# A nanobody against an AraC-type DNA-binding protein

The target is an AraC-type DNA-binding protein from Actinomycetes, possibly a single domain of it.

Target sequence: MAARPEAVADGADETALDLLRALLTGGAPPLFAAKDYIDRHLGDHELSPARVAAVVGMSARHLGRLFAAEGDTPGRYVLRRRLARARRELADPATRHRTIADIAHRWGFASHAHFTRVFRAEYGHPPTDLR

Starting nanobody, numbered sequentially along the chain: EVQLVESGGGLVQPGGSLRLSCAASGFTFSDYSMSWVRQAPGKGLEWVSYIGAIIGSTNYADSVKGRFTISRDNSKNTLYLQMNSLRAEDTASYYCARSLGGYRNFDVWGQGTLVTVSS

Structure prediction before any mutation:
């Protein structure tokens, strides 16, 4: 996994970040740019495949085809990344003071109930088992 | 019609290995978490292993941890169970099951494949 320059990644200049990523990846495929954008915006409830596609300069249909080549979809990628980040935070002793609801919200889940259902469906146990 | 069909069972010596397969049809396999469940002769159902649909997170019953590996291939609509270091107590009918969420809530079952571990 390539390291991301912290100063460029603060979100103040998205155009500069896109150019830097292209340079670091040798003119990287749009799929890398889409995944990077998603990873930086997981906490945004309004993150959508359409917005991702617009940011990286392609149609939503073309973006879907790029993900499909890896056996995935933009929506599945977002959900997978959100779940992984939330689980990591739940298991981390340093964040034990944060409630499950706060962690779910932090990673873009609209409700605690929805988060719990999706978490249990993926891991086979509720989030409370990690606390 | 939703179907799950297990295969790969048979007779094996203690310490041996088998790989079970479960072919799924009639539904979008990649949307569902899946489990293996077993039933020893004369006994109740015992959950064996679970695999998630989104990340592919895996969990195992304590009795099989370190010996069994669940996996899936969504491009082939197939669930697998690699069973190593088999013991006599692993003798059972093995069922592939579609999860509604968690280890205990299954709505579709296969017909099972028999694994016999015997000298």
């Amino acid at each position: 996994m390539a390291a991301r320059p912290e100063a460029v990644a603060d979100g103040a200049d998205e155009t500069a970040l896109d150019l830097l990523r292209a340079l670091l990846t040798g003119g990287a495929p749009p799929l890398f740019a889409a995944k990077d954008y998603i990873d930086r915006h997981l906490g945004d409830h309004e993150l959508s495949p359409a917005r991702v596609a617009a940011v990286v300069g392609m149609s939503a249909r073309h973006l879907g085809r790029l993900f499909a080549a890896e056996g995935d979809t933009p929506g599945r990628y977002v959900l997978r990344r959100r779940l992984a980040r939330a689980r990591r935070e739940l298991a981390d002793p340093a964040t034990r003071h944060r409630t499950i609801a706060d962690i779910a919200h932090r990673w873009g889940f609209a409700s605690h109930a929805h988060f719990t259902r999706v978490f249990r469906a993926e891991y086979g146990h509720p989030p409370t088992d990690l606390r | 019609e939703v179907q799950l069909v297990e295969s790969g069972g048979g007779l094996v010596q203690p310490g041996g290995s088998l790989r079970l397969s479960c072919a799924a049809s009639g539904f979008t396999f990649s949307d569902y978490s899946m489990s293996w469940v077993r039933q020893a002769p004369g006994k109740g159902l015992e959950w064996v292993s679970y695999i998630g649909a989104i990340i592919g997170s895996t969990n195992y019953a304590d009795s099989v941890k370190g010996r069994f590996t669940i996996s899936r291939d969504n491009s082939k609509n197939t669930l697998y169970l690699q069973m190593n270091s088999l013991r006599a107590e692993d003798t059972a009918s093995y069922y592939c099951a579609r999860s509604l969420g968690g280890y205990r809530n299954f709505d579709v079952w296969g017909q099972g494949t028999l694994v016999t571990v015997s000298s």

All structures and binding outcomes described here are computed predictions, not measurements.

## The CDR2 loop and its flanks

Trial 1. Introducing N59W into the binder lowers its predicted affinity. In the starting design, Asn59 of CDR2 hydrogen-bonds to the backbone of target Tyr123. With tryptophan there, the model cannot place the nanobody reliably. The large ring may not fit where the small amide does, but there are no new contacts to check this against.

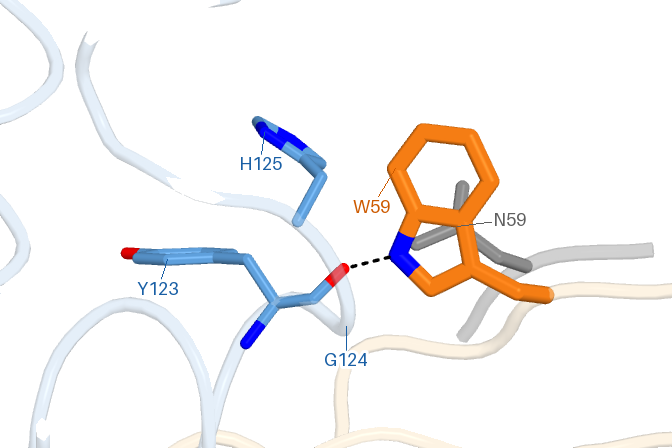
N59W beside target Tyr123, Gly124 and His125, with the old side chain gray, the new one orange and the target's residues blue. In every panel, a dashed line is a polar contact in that particular model; a bond that most other predictions lack is treated as absent in the text.

Trial 2. The model says Y50R leaves the interface about as strong as before. Binder Tyr50 hydrogen-bonds to the backbone of target Ala121 and rests against Tyr123 and Gly124. Arginine keeps the Tyr123 contact and bonds to the backbone of target Glu122 instead, while the pose shifts. One hydrogen-bond donor seems able to stand in for another. Tyr50 stays.

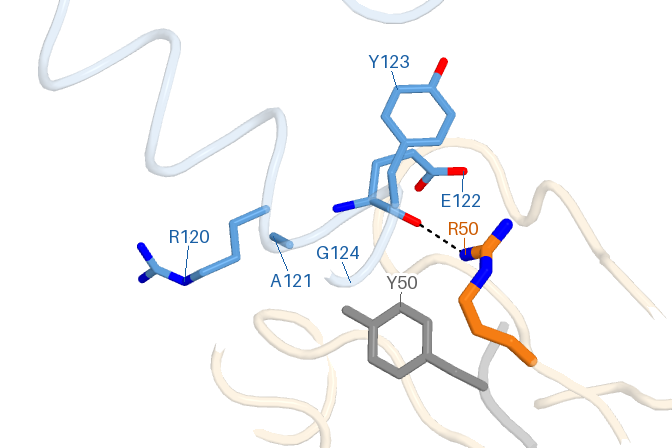
Y50R with the target stretch from Arg120 to Gly124.

Trial 3. Here's what I54L does to this binder: it raises predicted affinity greatly. Ile54 lies against target Leu79, Arg80 and Leu83, whereas leucine meets Arg76, Leu79 and Arg80 and keeps the backbone bond to Glu122. Binder Ile55 takes over target Leu83, and binder Tyr50 settles against Ala121. Moving the side-chain branch outward probably lets the two hydrophobic neighbors fit this helical surface better. This becomes the best design so far.

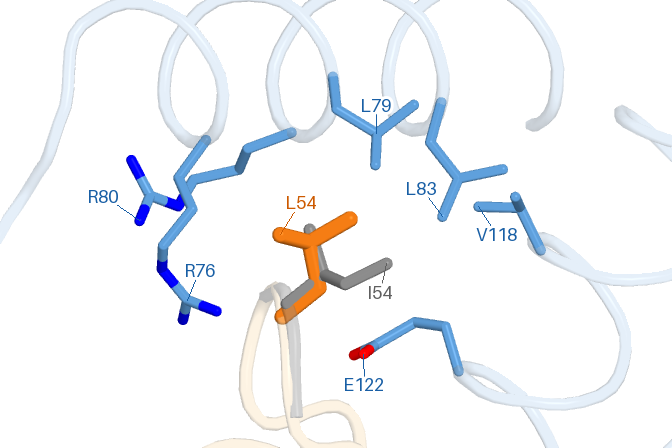
I54L among target Arg76, Leu79, Arg80, Leu83, Val118 and Glu122.

Trial 4. Applied to the best design so far, N59K is predicted to disfavor binding. Asn59 by now only grazes target Tyr123 and His125, and lysine just brushes Tyr123. Binder Tyr50 loses its packing against target Ala121, while CDR1 gains bonds to target Arg76. These mixed changes do not clearly explain the loss. Asn59 stays.

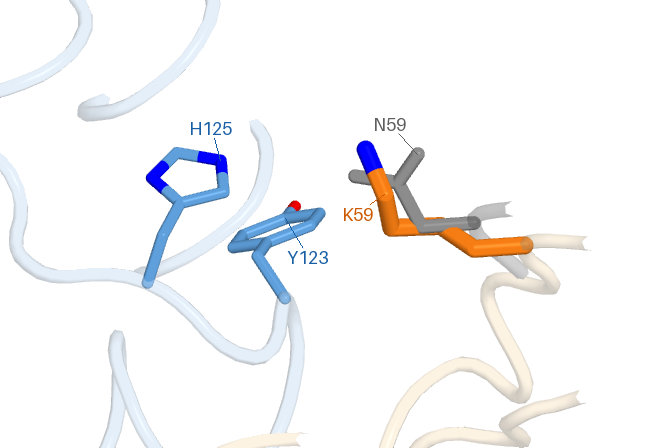
N59K near target Tyr123 and His125.

## CDR3 and the edge of the site

Trial 5. My read on R104D, from the prediction, is a gain in affinity. Binder Arg104 has no stable partner on the target, but aspartate forms a salt bridge with target Arg120. In CDR1, Asp31 gains a salt bridge and Ser30 a backbone hydrogen bond to target Arg76, though binder Ile55 leaves Arg80. Turning a positive charge negative beside a target arginine is the likely benefit. The swap is carried forward with I54L.

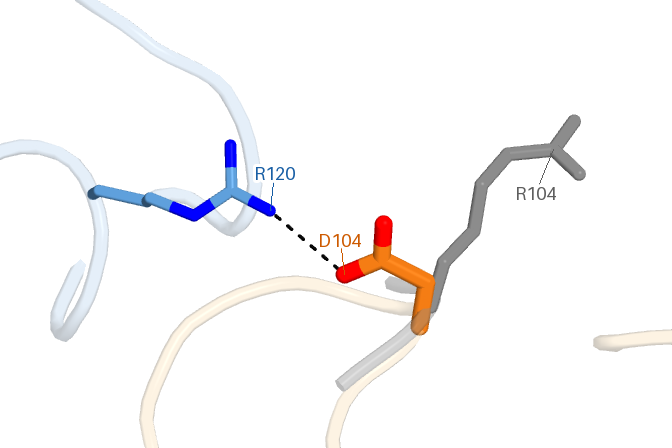
R104D with target Arg120.

## The CDR2 tip and the CDR3 backbone

Trial 6. With G56N, the modelled binder falls far short of the best design so far. Gly56 bonds to target Glu122 through its backbone, and asparagine does the same. Binder Ile55 regains target Arg80, while binder Tyr103 loses a backbone bond to Gly124. That seems too little to explain so large a drop. The loop may need a shape that glycine adopts most easily.

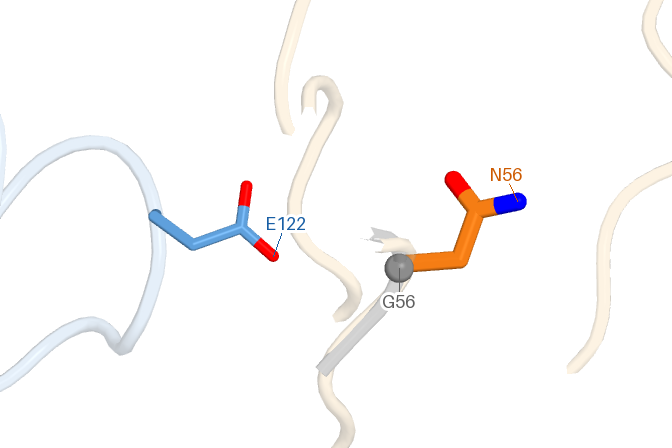
G56N with target Glu122.

Trial 7. Introducing G56T sharply decreases predicted affinity. The backbone bond to target Glu122 again survives. The changes at binder Ile55 and Tyr103 recur, and binder Tyr50 no longer presses against target Ala121. Two differently shaped side chains both fare badly, which suggests that this position needs glycine's flexibility or small size. Gly56 stays.

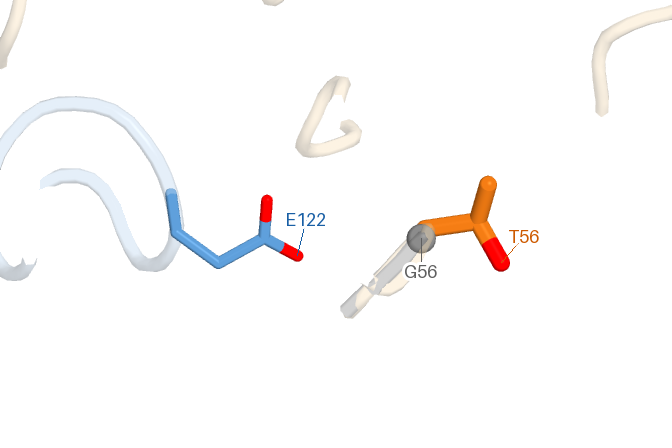
G56T with target Glu122.

Trial 8. The model says I55V/G102D greatly weakens the interface. Beforehand, Ile55 sits against target Leu83, Ala84 and Glu122, and Gly102 of CDR3 skims target Arg120 and Gly124. The variant has no dependable pose. Valine may be too short for the hydrophobic patch, or aspartate may disturb CDR3, but the trial cannot separate these effects. Neither swap is kept.

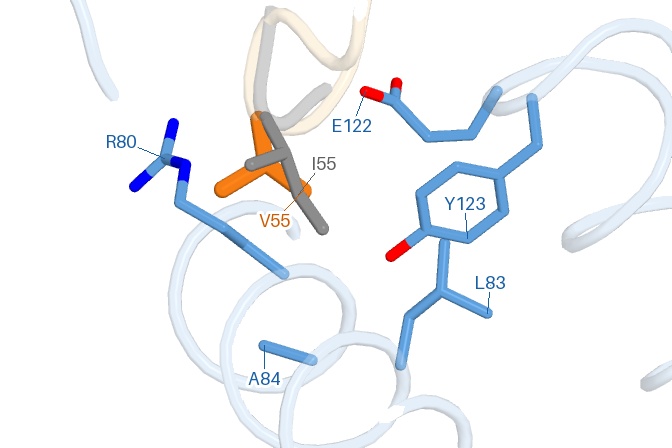
I55V, laid onto the earlier design's pose, with target Arg80, Leu83, Ala84, Glu122 and Tyr123.

Trial 9. Here's what L54R does: it lowers predicted affinity steeply. Leu54 nestles among target Arg76, Leu79 and Arg80, and with arginine in its place the model finds no convincing docking. Leucine can lie along the nonpolar stems of those target arginines, whereas another positive charge is probably repelled by their tips. Leu54 stays.

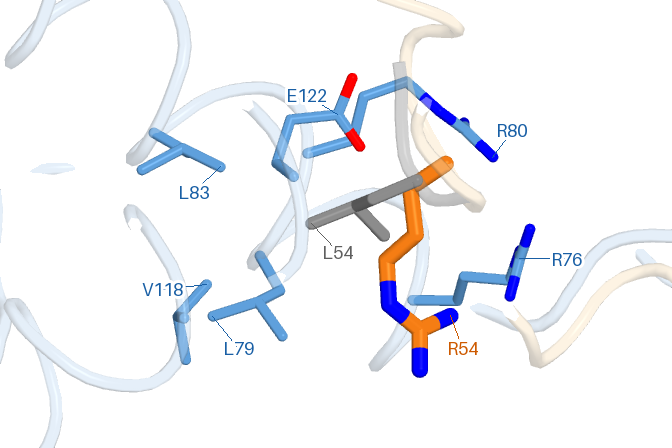
L54R, laid onto the earlier design's pose, with target Arg76, Leu79, Arg80 and their neighbors.

Trial 10. Applied to the best design so far, Y103T is roughly neutral for predicted binding. Tyr103 lies against target Gly124 and shares a backbone-to-backbone hydrogen bond with it. Threonine keeps the contact but not the bond. At target Arg80, binder Ile55 gains a contact as Leu54 loses a backbone bond. The aromatic ring at 103 appears dispensable, but the swap is not adopted.

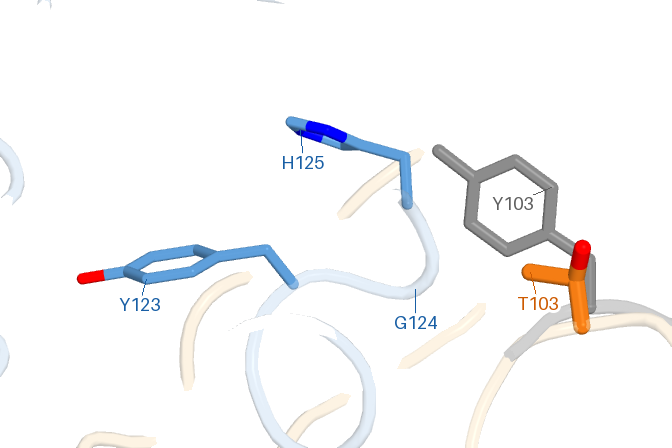
Y103T beside target Tyr123, Gly124 and His125.

## Around target Ala121 and Glu122

Trial 11. My read on A53Y/Y103K is a gain in predicted affinity. Tyr53 keeps alanine's backbone bonds to target Arg76 and Glu122 and adds packing against Ala121. Lys103 holds target Gly124 just as tyrosine does, and the exchange at target Arg80 seen with Y103T recurs. The new ring contact is a plausible cause, but neither swap is tested alone, so the credit belongs to the pair. Both join the best design so far.

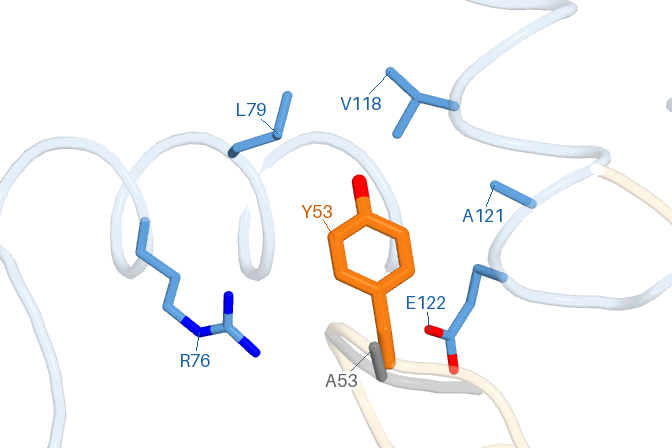
A53Y among target Arg76, Leu79, Val118, Ala121 and Glu122.

Trial 12. With Y53R, the binder is predicted to underperform the best design so far. Arginine retains the backbone bonds but gives up the ring's contact with target Ala121 and brings a positive charge close to target Arg76. Binder Ile55 also slips off Leu83. Repulsion and lost packing probably both contribute, and Tyr53 stays.

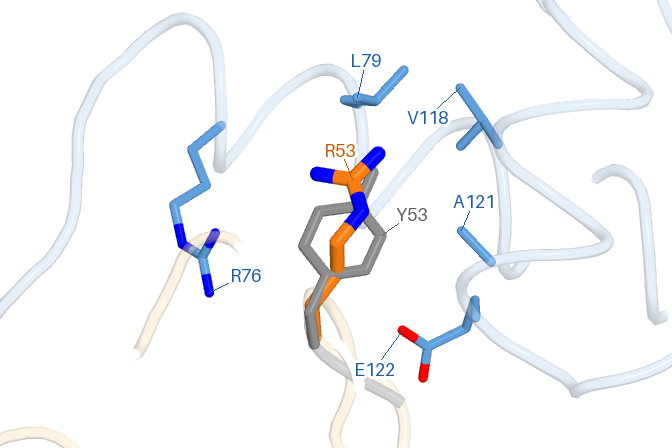
Y53R among target Arg76, Leu79, Val118, Ala121 and Glu122.

Trial 13. Introducing Y50F/I55M decreases computed affinity. Lacking the hydroxyl, Phe50 loses the hydrogen bond to target Ala121 and lies against Glu122, Tyr123 and Gly124. Met55 trades isoleucine's contact with target Ala84 for one with Tyr123, and binder Lys103 loses its backbone bond to Gly124. Either swap could be responsible, and both are dropped.

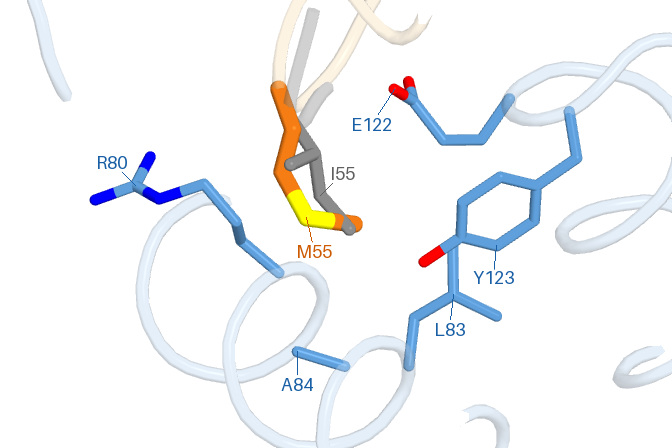
I55M with target Arg80, Leu83, Ala84, Glu122 and Tyr123.

Trial 14. The model says S57V weakens the interface. Ser57 bonds to target Glu122 through both backbone and hydroxyl, and touches Glu122 and Tyr123. Valine keeps only the backbone bond and the Tyr123 contact. Binder Ile55 also loses target Leu83, and Lys103 its bond to Gly124. A small donor likely suits the glutamate's carboxylate better than a nonpolar branch, and Ser57 stays.

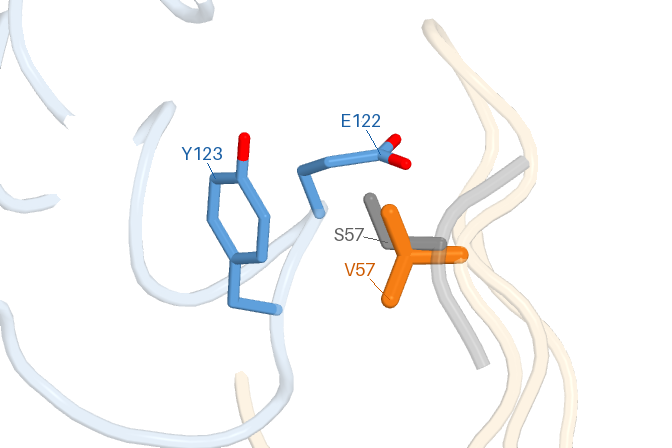
S57V beside target Glu122 and Tyr123.

Trial 15. Here's what S33W does: it lowers expected affinity by a wide margin. Ser33 of CDR1 hydrogen-bonds to the backbone of target Ala121, and the tryptophan variant yields no trustworthy complex. A serine close enough to make that bond probably leaves little room for an indole ring. Ser33 stays.

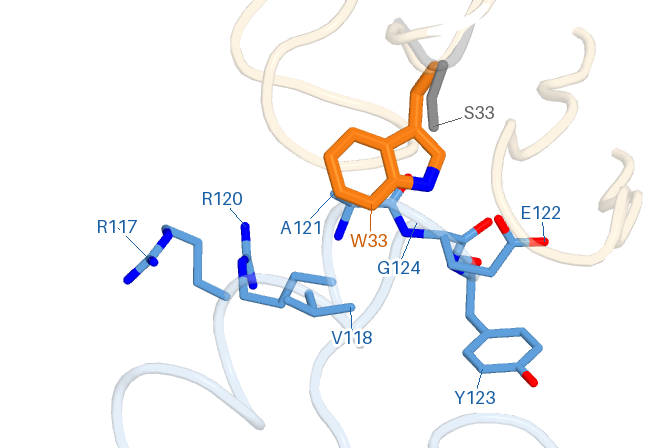
S33W, laid onto the earlier design's pose, with target Arg117, Val118 and Arg120 through Gly124.

Trial 16. Applied to the best design so far, Y50M disfavors binding in the model. Methionine still reaches target Tyr123 and Gly124 but loses tyrosine's bond and packing with Ala121. Binder Ile55 shifts from target Leu83 to Tyr123, and Lys103 loses its bond to Gly124. Taken with the earlier arginine and phenylalanine variants, this suggests that position 50 benefits from donating a hydrogen bond to the target backbone. Tyr50 stays.

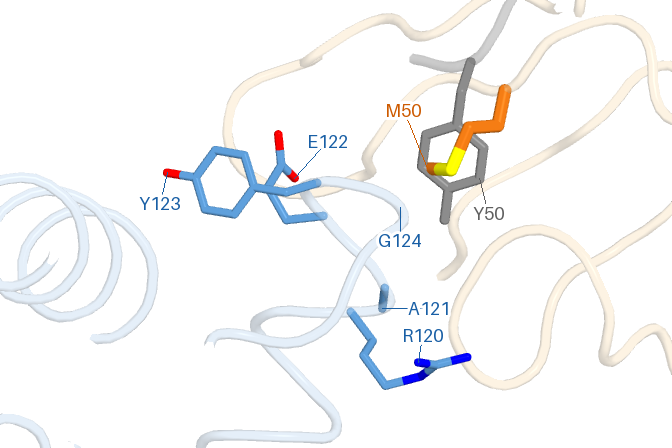
Y50M with the target stretch from Arg120 to Gly124.

## The whole interface

The best design overall carries A53Y/I54L/Y103K/R104D and is predicted to bind far better than the start, with a confidently modelled interface.

Final sequence: EVQLVESGGGLVQPGGSLRLSCAASGFTFSDYSMSWVRQAPGKGLEWVSYIGYLIGSTNYADSVKGRFTISRDNSKNTLYLQMNSLRAEDTASYYCARSLGGKDNFDVWGQGTLVTVSS

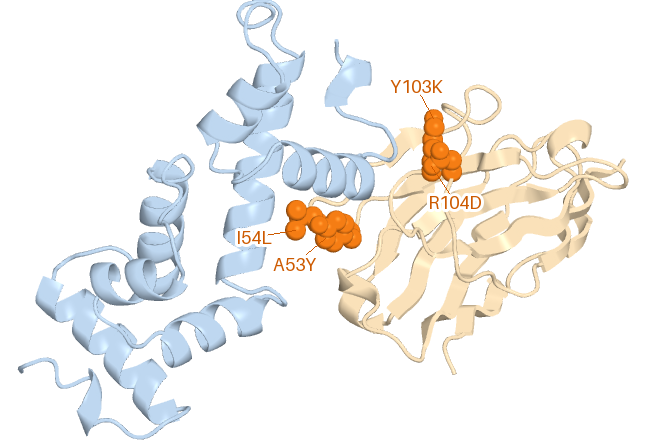
The final complex, with the target pale blue, the binder pale orange and the side chains changed by A53Y/I54L/Y103K/R104D as orange spheres.

The predictions favor a binder whose CDR2 backbone, from 53 to 57, cradles target Glu122 in hydrogen bonds. Within that loop they prefer leucine at 54 and isoleucine at 55 against the target's helical surface from Arg76 to Ala84, glycine at 56, and serine's hydroxyl at 57. Tyrosine at 53 covers target Ala121, although its gain over alanine is seen only together with Lys103. The backbone of Ala121 is best served by a small donor at binder position 33 and a longer one, such as tyrosine, at 50.

Around this core, the predictions favor acidic side chains facing the target's arginines: binder Asp104 for Arg120, and binder Asp31, itself never varied, for Arg76. Position 103 appears tolerant. They disfavor positive charge at 53 or 54 near target Arg76, tryptophan at 33, tryptophan or lysine at 59, replacing Gly56, and nonpolar swaps that remove the side-chain hydrogen bonds at 50 and 57.